Side-chain replacements in a nanobody against a bacterial rhodanese domain-containing protein

Target sequence: MLVDALAPMIYAHSHLPGAINMPPSTVDTIRCARRMPDLATEIVVYCANPSCDDSVVTGQKLRELGYTNVRHYPGGKDEWKQLGLPLERAGKPFSAR

Starting nanobody sequence: QVQLVESGGGSVQPGGSLRLSCVVSGYIIGTFFKGWFRQVPGKGLEWVSGIMKVVGEAYYADSVKGRFTISQDNAKNTVYLQMNSLKPEDTAMYYCAANGFDPTLGELRMYWGKGTQVTVSS

The two are predicted to dock like this:
């Protein structure tokens, strides 16, 4: 599971392919149980870059809910764009380069 | 420690084919991206193709769509790039890349192979 911790408008503009949006304020038991019923599922959380704390906070909240395989990708969306990798908007892949 | 080793590069004539291999070894927890990049001497790094684990789909740069096919064999921890209808413009050093867990940093980072040379010329 790939989790974008950025604000909903930023996520809607573009995100990594297949990512779901979970800003820190949206991490709760009900939403997580619906989307990720298996506490052992692999989760990778990212935001914009290493200076963005939202991915760390989202990750911590997920661990507090009992998720055991939560990891952080600190390079985030900025590194992804710098490498020219594809992004997604409204379920459709595109290249920002 | 994650390690990537490319092979399969070489010289071919225009219109020819090559198959690149990348063996991924070491601790590959949390990997969600594996792919290929290339670099012409004196120019920037260019993304060629990748696989996103979450979507289970392959992605290609526009310049290679229809000519290149990325695939993987998870049992062998190997990623392949089948390159058909090669053009002189495809001449470059090809690098395999994957994100993986770095236990020293406690986080995911991008790991790179040393590259394999592909040369397309008459």
């Amino acid at each position: 599971m790939l989790v974008d911790a950025l604000a909903p408008m930023i996520y809607a503009h573009s995100h990594l392919p297949g990512a779901i949006n979970m800003p820190p304020s949206t991490v709760d038991t009900i939403r997580c149980a619906r989307r990720m019923p298996d506490l052992a599922t692999e989760i990778v959380v990212y935001c914009a870059n290493p200076s963005c704390d939202d991915s760390v906070v989202t990750g911590q909240k997920l661990r507090e809910l009992g998720y055991t395989n939560v990891r952080h990708y600190p390079g985030g969306k900025d590194e992804w764009k710098q490498l020219g990798l594809p992004l997604e908007r409204a379920g459709k892949p595109f290249s920002a380069r | 420690q994650v390690q990537l080793v490319e092979s399969g590069g070489g010289s071919v004539q225009p219109g020819g084919s090559l198959r690149l291999s990348c063996v991924v070894s070491g601790y590959i927890i949390g990997t969600f991206f594996k792919g290929w990049f290339r670099q012409v001497p004196g120019k920037g790094l260019e993304w060629v193709s990748g696989i996103m684990k979450v979507v289970g789909e392959a992605y290609y740069a526009d310049s290679v769509k229809g000519r290149f096919t990325i695939s993987q064999d998870n049992a062998k921890n190997t990623v392949y790039l089948q390159m058909n209808s090669l053009k002189p413009e495809d001449t470059a050093m090809y690098y395999c890349a994957a994100n993986g867990f770095d236990p020293t940093l406690g986080e995911l980072r991008m790991y790179w192979g040393k590259g394999t040379q592909v040369t397309v010329s008459s």

The site was a largely nonpolar surface made of the target's strand residues L2, V44 and R71 to Y73, its helical W80 and L83, and loops carrying L16 to G18, E42, P74 and G84 to P86. The nanobody met it with all three binding loops (CDR1, CDR2 and CDR3) and with framework residues F37, W47 and W112. Positions are numbered sequentially along each chain, not by an antibody convention.

All structures and binding effects described here were predicted, not measured. Each candidate was made by replacing nanobody residues in the running best, initially the starting design, and was compared with it.

1. Under G30M+M52L+Y59F, predicted affinity for the target went down. In CDR1, M30 filled out a glancing contact with target E42, V44 and R71, but neighbouring I29 lost R71. In CDR2, L52 kept target P17 and W80, whereas F59 let go of P17. Binder F32 and L108 also shed contacts, so the added bulk may have disturbed nearby packing. The starting design was kept.

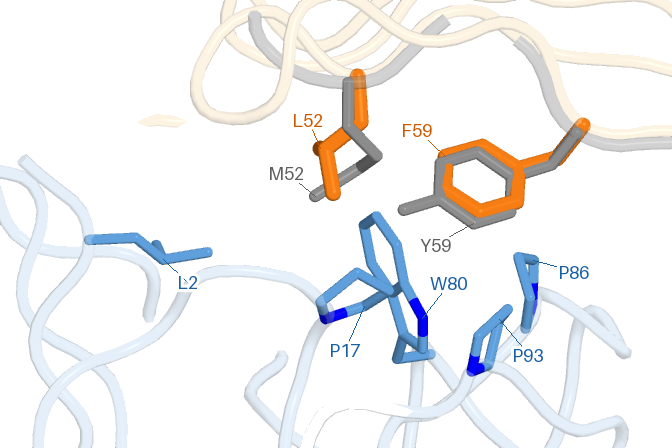
Y59F and M52L near target P17, W80, P86 and P93, with old side chains gray, new ones orange and target residues blue. Dashes in these pictures mark polar contacts in a single prediction; the text follows the consensus of the predictions, so the two can differ.

2. Variant F33I+V55I+Y59H behaved in the model as a severely compromised binder. It could not be placed reliably on the target, leaving no new contacts to inspect. Previously, F33 in CDR1 had rested on target W80 and L85, V55 on P17, and Y59 on P17, P86 and P93. Losing an aromatic ring at 33 or making 59 more polar could each have hurt.

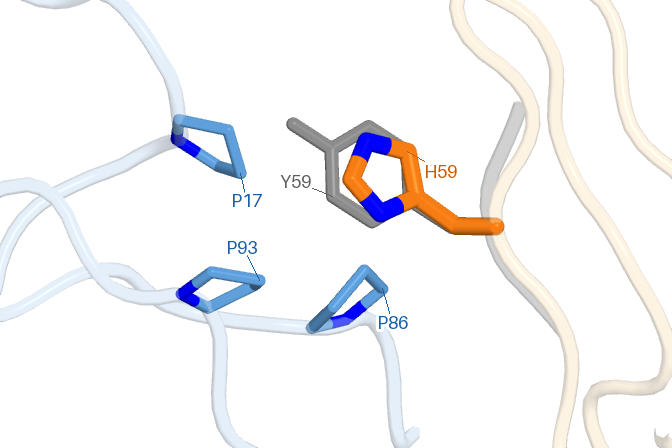
Y59H, laid onto the earlier design's pose, near target P17, P86 and P93.

3. The predicted affinity class for L108W was compromised. In CDR3, L108 had packed against target V44, R71 and Y73 while its backbone hydrogen-bonded to that of H72. Tryptophan traded R71 for P74 and lost the hydrogen bond, and binder V55, E107 and W112 lost contacts too. The large ring probably kept the loop from lying close to the target's strand.

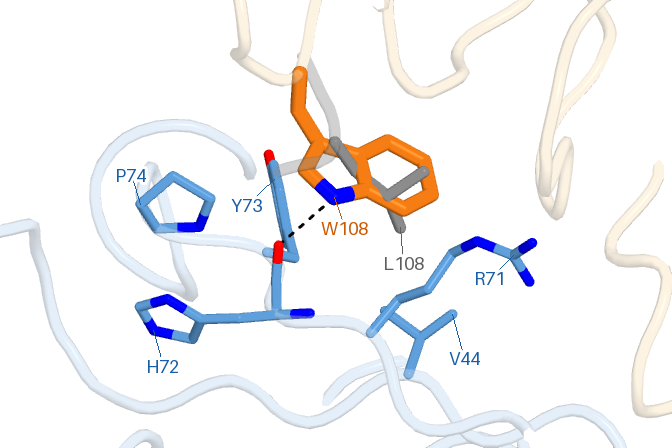
L108W near target V44, R71, H72, Y73 and P74.

4. With L108V, the modelled hold of the binder on the target tightened. Valine kept target V44, Y73 and the backbone hydrogen bond, and packed against H72 instead of R71. Short and branched near the backbone, it favors an extended chain, which plausibly suited pairing with a strand. This became the running best.

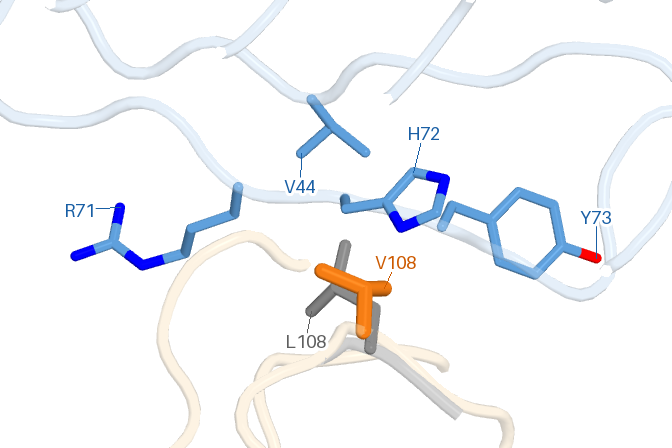
L108V near target V44, R71, H72 and Y73.

5. Under F33Y+E107Y, computed affinity went up. Y33 still lay on target W80 and L85, and Y107 in CDR3 still met P74, although binder Y59 lost P93. An aromatic face is generally a better partner for proline than a charged glutamate, but the gain could not be assigned to either replacement. Both were carried forward.

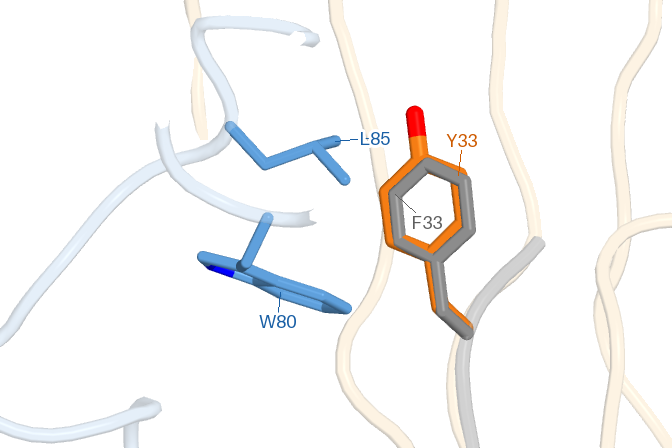
F33Y near target W80 and L85.

6. Variant Y59W+M110K was predicted to be a greatly compromised binder. No trustworthy complex emerged. Y59 had sat against target P17 and P86, while M110 in CDR3 had only grazed L83 and L85. Tryptophan may have crowded the prolines, or lysine may have brought an unpaired charge too near the leucines.

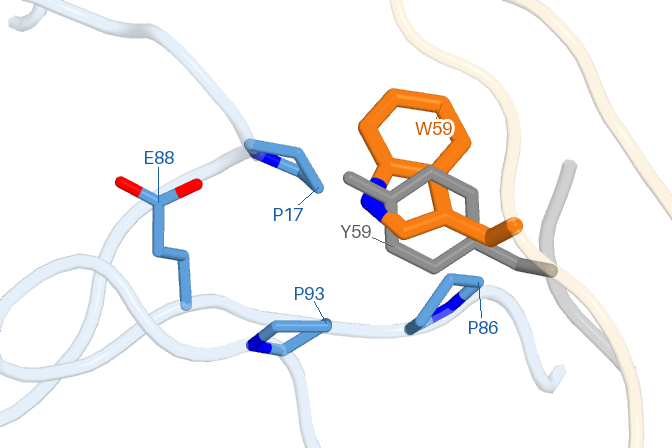
Y59W near target P17, P86, E88 and P93.

7. For F32P+Y33F+V108I, the computed affinity class was compromised. F32 in CDR1 had spanned a hydrophobic patch of target L2, L16, V44, Y73 and W80, of which proline reached only L2 and W80. F33 kept tyrosine's partners, and I108 kept the backbone hydrogen bond while exchanging H72 packing for R71. The uncovered patch was the likeliest cost.

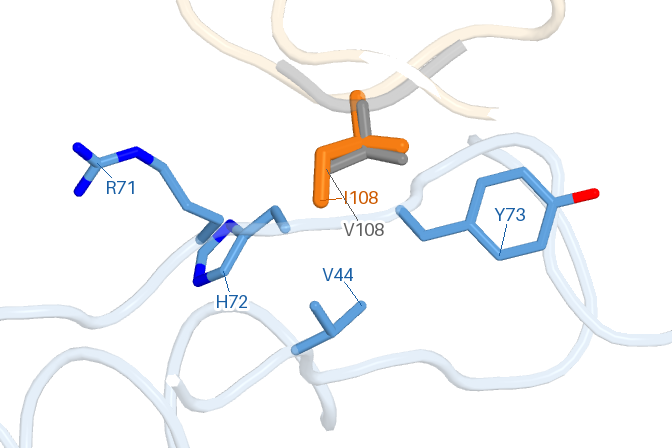
V108I near target V44, R71, H72 and Y73.

8. With V54T, the predicted hold on the target was about unchanged. In CDR2, valine had packed on target G18; threonine instead touched L2 and hydrogen-bonded to the backbone of P17. Meanwhile, binder K53 lost its salt bridge to target E42, so one polar interaction may have offset the other. The running best kept V54.

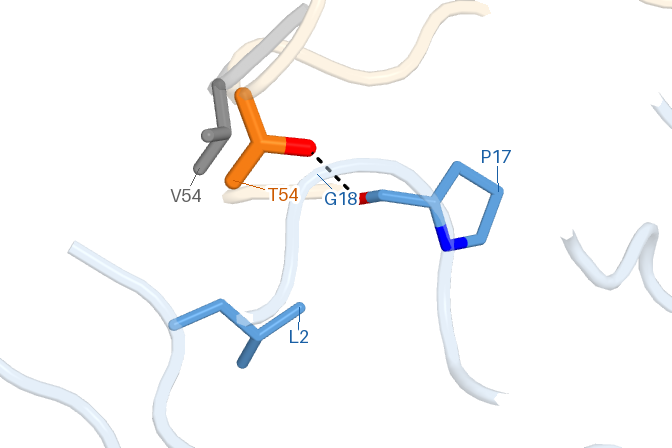
V54T near target L2, P17 and G18.

9. Under F32I+Y33L+Y107E, predicted affinity fell. I32 no longer reached target L16, while L33 kept W80 and L85, E107 kept P74, and binder Y59 regained P93. The partners thus changed little, but every replacement removed a flat ring, which may have covered these nonpolar surfaces more fully.

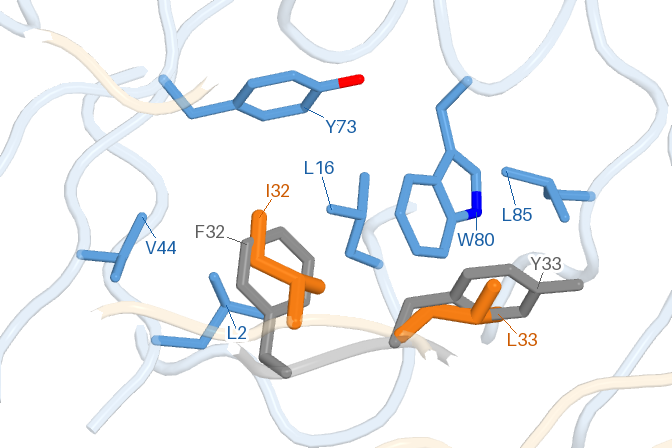
F32I and Y33L near target L2, L16, V44, Y73, W80 and L85.

10. Variant I29A+Y33W+N99Q behaved as a compromised binder in the prediction. A29 still met target R71, and W33 still met W80 and L85. In CDR3, N99 had brushed target W80, and Q99 brushed Y73 as well. Binder Y59 and V108 even gained partners, so the contacts did not explain the decline.

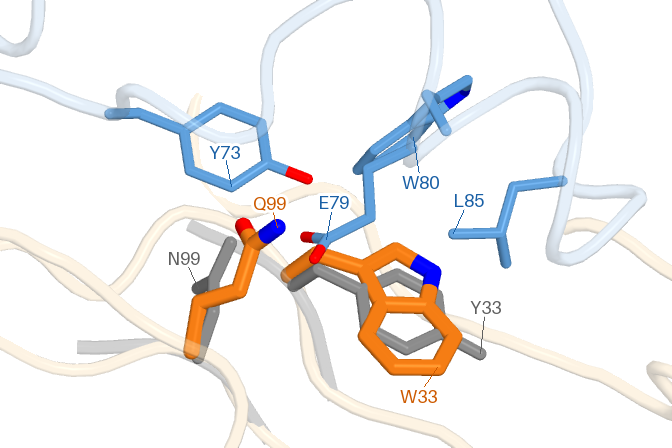
Y33W and N99Q near target Y73, E79, W80 and L85.

11. The modelled affinity class for F32Y+Y33M was heavily compromised. M33 stayed on target W80 and L85, but Y32 retained only V44 of the patch that phenylalanine had covered. Burying a hydroxyl without a hydrogen-bond partner is costly, which might explain the retreat, though methionine could have contributed. New contacts from binder M52 and Y59 to target prolines did not compensate.

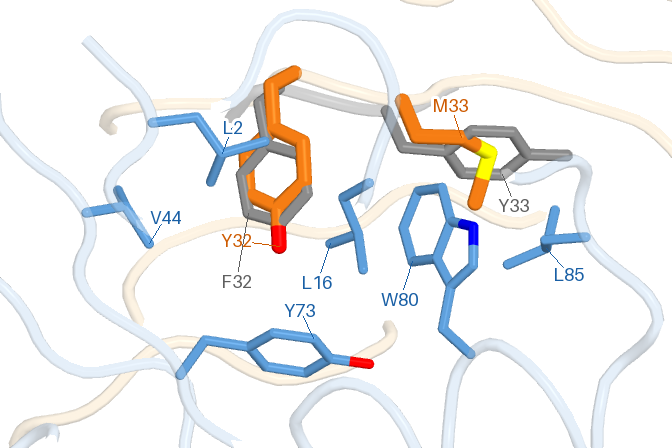
F32Y and Y33M near target L2, L16, V44, Y73, W80 and L85.

12. With Y33N+Y107F+V108Q, the computed hold on the target loosened sharply. The model found no dependable binding arrangement. Y107F removed only a hydroxyl from the ring beside target P74, but the other replacements put polar amides where Y33 had met W80 and L85 and V108 had met V44 and Y73. Such groups are probably hard to bury there.

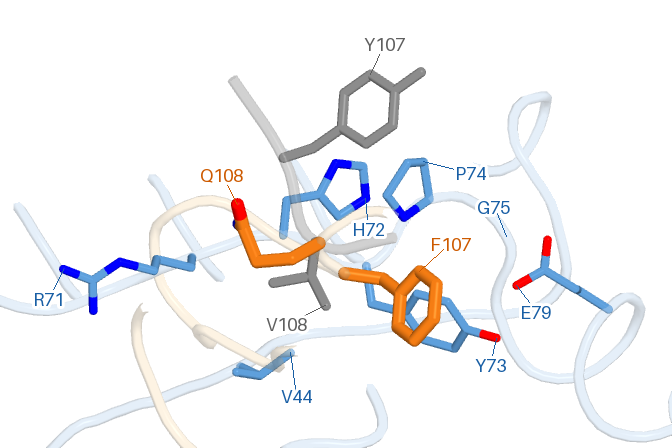
V108Q and Y107F, laid onto the earlier design's pose, near target V44, R71 to G75 and E79.

13. Under Y33F+V55I, predicted affinity held roughly steady. F33 kept target W80 and L85, I55 kept P17, and binder Y59 picked up P93. Unless opposing effects cancelled, the hydroxyl at 33 mattered little, which hinted that E107Y had supplied much of the gain in candidate 5. The running best stayed as it was.

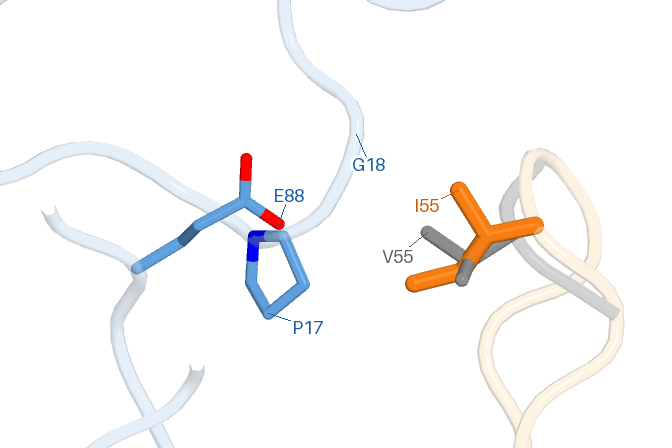
V55I near target P17, G18 and E88.

14. Variant I29Y was modelled as a binder about equivalent to the running best. Isoleucine had packed against target R71, whereas tyrosine only skimmed E42 and R71. Close packing from this CDR1 position therefore seemed dispensable. The replacement was not carried forward.

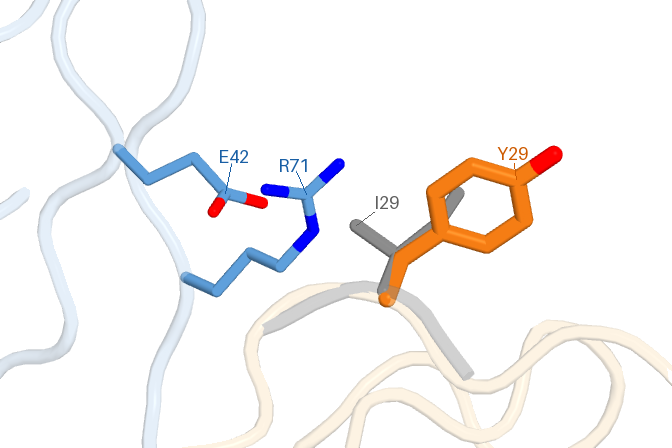
I29Y near target E42 and R71.

15. The expected affinity class for V55F+Y107E was compromised. F55 left target P17 and made only faint contact with G18, while E107 stayed on P74 and binder Y59 gained P93. Phenylalanine may have been too large for valine's place. Glutamate at 107 had also appeared in the decline of candidate 9, but neither candidate isolated it.

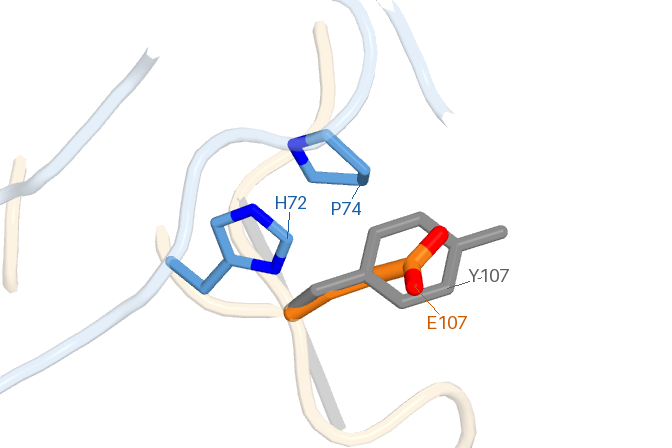
Y107E near target H72 and P74.

16. With I29P+M52F+F101Y, the predicted hold on the target tightened. F52 kept methionine's partners, target P17 and W80, and added P86, plausibly because a rigid ring filled the space among them better. P29 only skimmed target E42 and R71, and Y101 in CDR3 stayed on R71. Binder Y59 gained P93 while W47 lost G84. The replacements entered the running best together, their separate shares unknown.

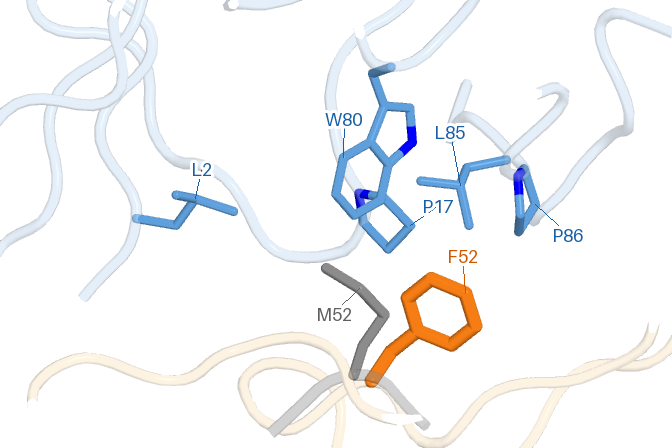
M52F near target L2, P17, W80, L85 and P86.

17. Under F32W+V54A, modelled affinity went down. W32 covered much of phenylalanine's patch but missed target L16. A54 kept target G18 but lost L2, which valine reached in the running best, and the salt bridge from binder K53 to target E42 disappeared. A ring too large at 32 or a side chain too small at 54 could have been responsible.

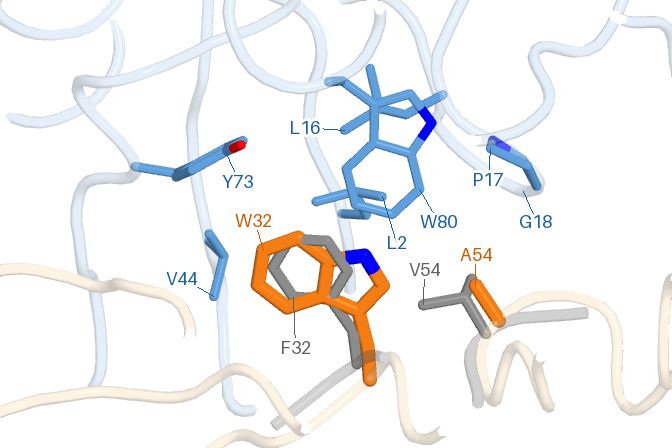
F32W and V54A near target L2, L16, P17, G18, V44, Y73 and W80.

18. Variant F52V+Y101I behaved as a compromised binder in the computation. V52 kept target P17 and W80 but fell short of P86. I101 still touched target R71, though without an aromatic face to offer the arginine's positive charge. Either loss could have outweighed the contacts gained by binder W47 and Y107.

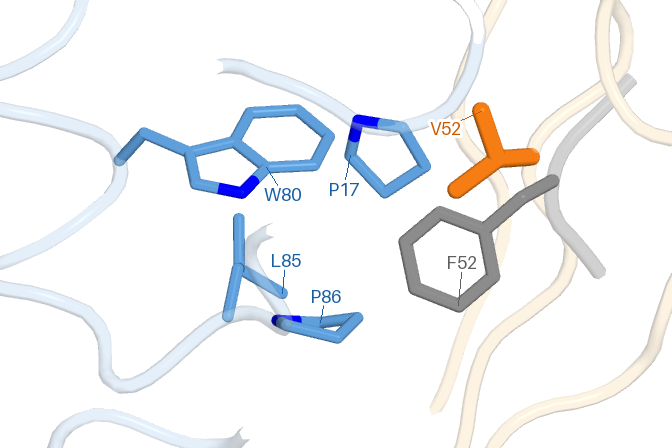
F52V near target P17, W80, L85 and P86.

19. For Y33H, the predicted affinity class was compromised. Histidine touched the same target residues as tyrosine, W80 and L85, so the contacts alone did not account for the result. Its smaller, more polar ring was presumably a poorer match for that nonpolar pair. Y33 was retained.

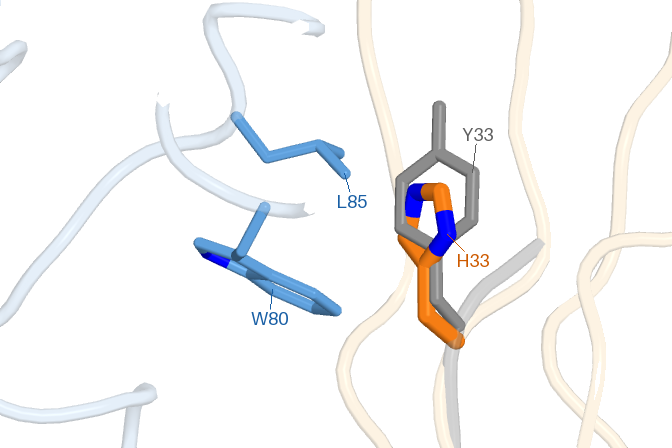
Y33H near target W80 and L85.

The best design overall was candidate 16, which carried I29P+F33Y+M52F+F101Y+E107Y+L108V relative to the start and was predicted to bind far better. Its interface was modelled with confidence and included a hydrogen bond from the backbone of binder G30 to target E42.

Final nanobody sequence: QVQLVESGGGSVQPGGSLRLSCVVSGYIPGTFYKGWFRQVPGKGLEWVSGIFKVVGEAYYADSVKGRFTISQDNAKNTVYLQMNSLKPEDTAMYYCAANGYDPTLGYVRMYWGKGTQVTVSS

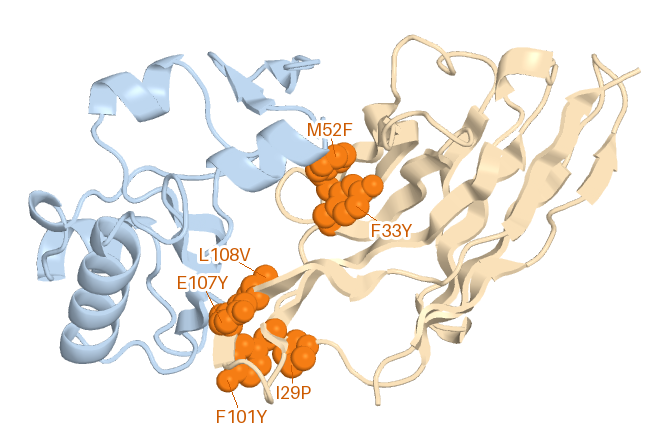
The whole final complex, with the target pale blue, the binder pale orange and side chains that differ from the start as orange spheres.

Against this target, the predictions favored well-fitted hydrophobic side chains over sheer bulk. Binder position 32 did best as phenylalanine across target L2, L16, V44, Y73 and W80, with tyrosine or phenylalanine at 33 over W80 and L85. Position 108 favored valine, packed on target V44, H72 and Y73 with its backbone bonded to H72. The best design also set aromatic rings against the target's prolines, with F52 at P17 and P86, Y59 at P17, P86 and P93, and Y107 at P74, and placed Y101 against R71, although none of these was tested alone. Its framework residues F37, W47 and W112 covered the target's L83 to P86 stretch. Binder positions 29 and 54 allowed some variation, as did 55 between valine and isoleucine.

The clearest things to avoid, according to the predictions, were tryptophan at 108 and histidine at 33. Candidates with several replacements also argued, less directly, against changing F32 or Y59, removing the ring at 33, 52, 101 or 107, and putting polar or charged side chains against the target's hydrophobic patches.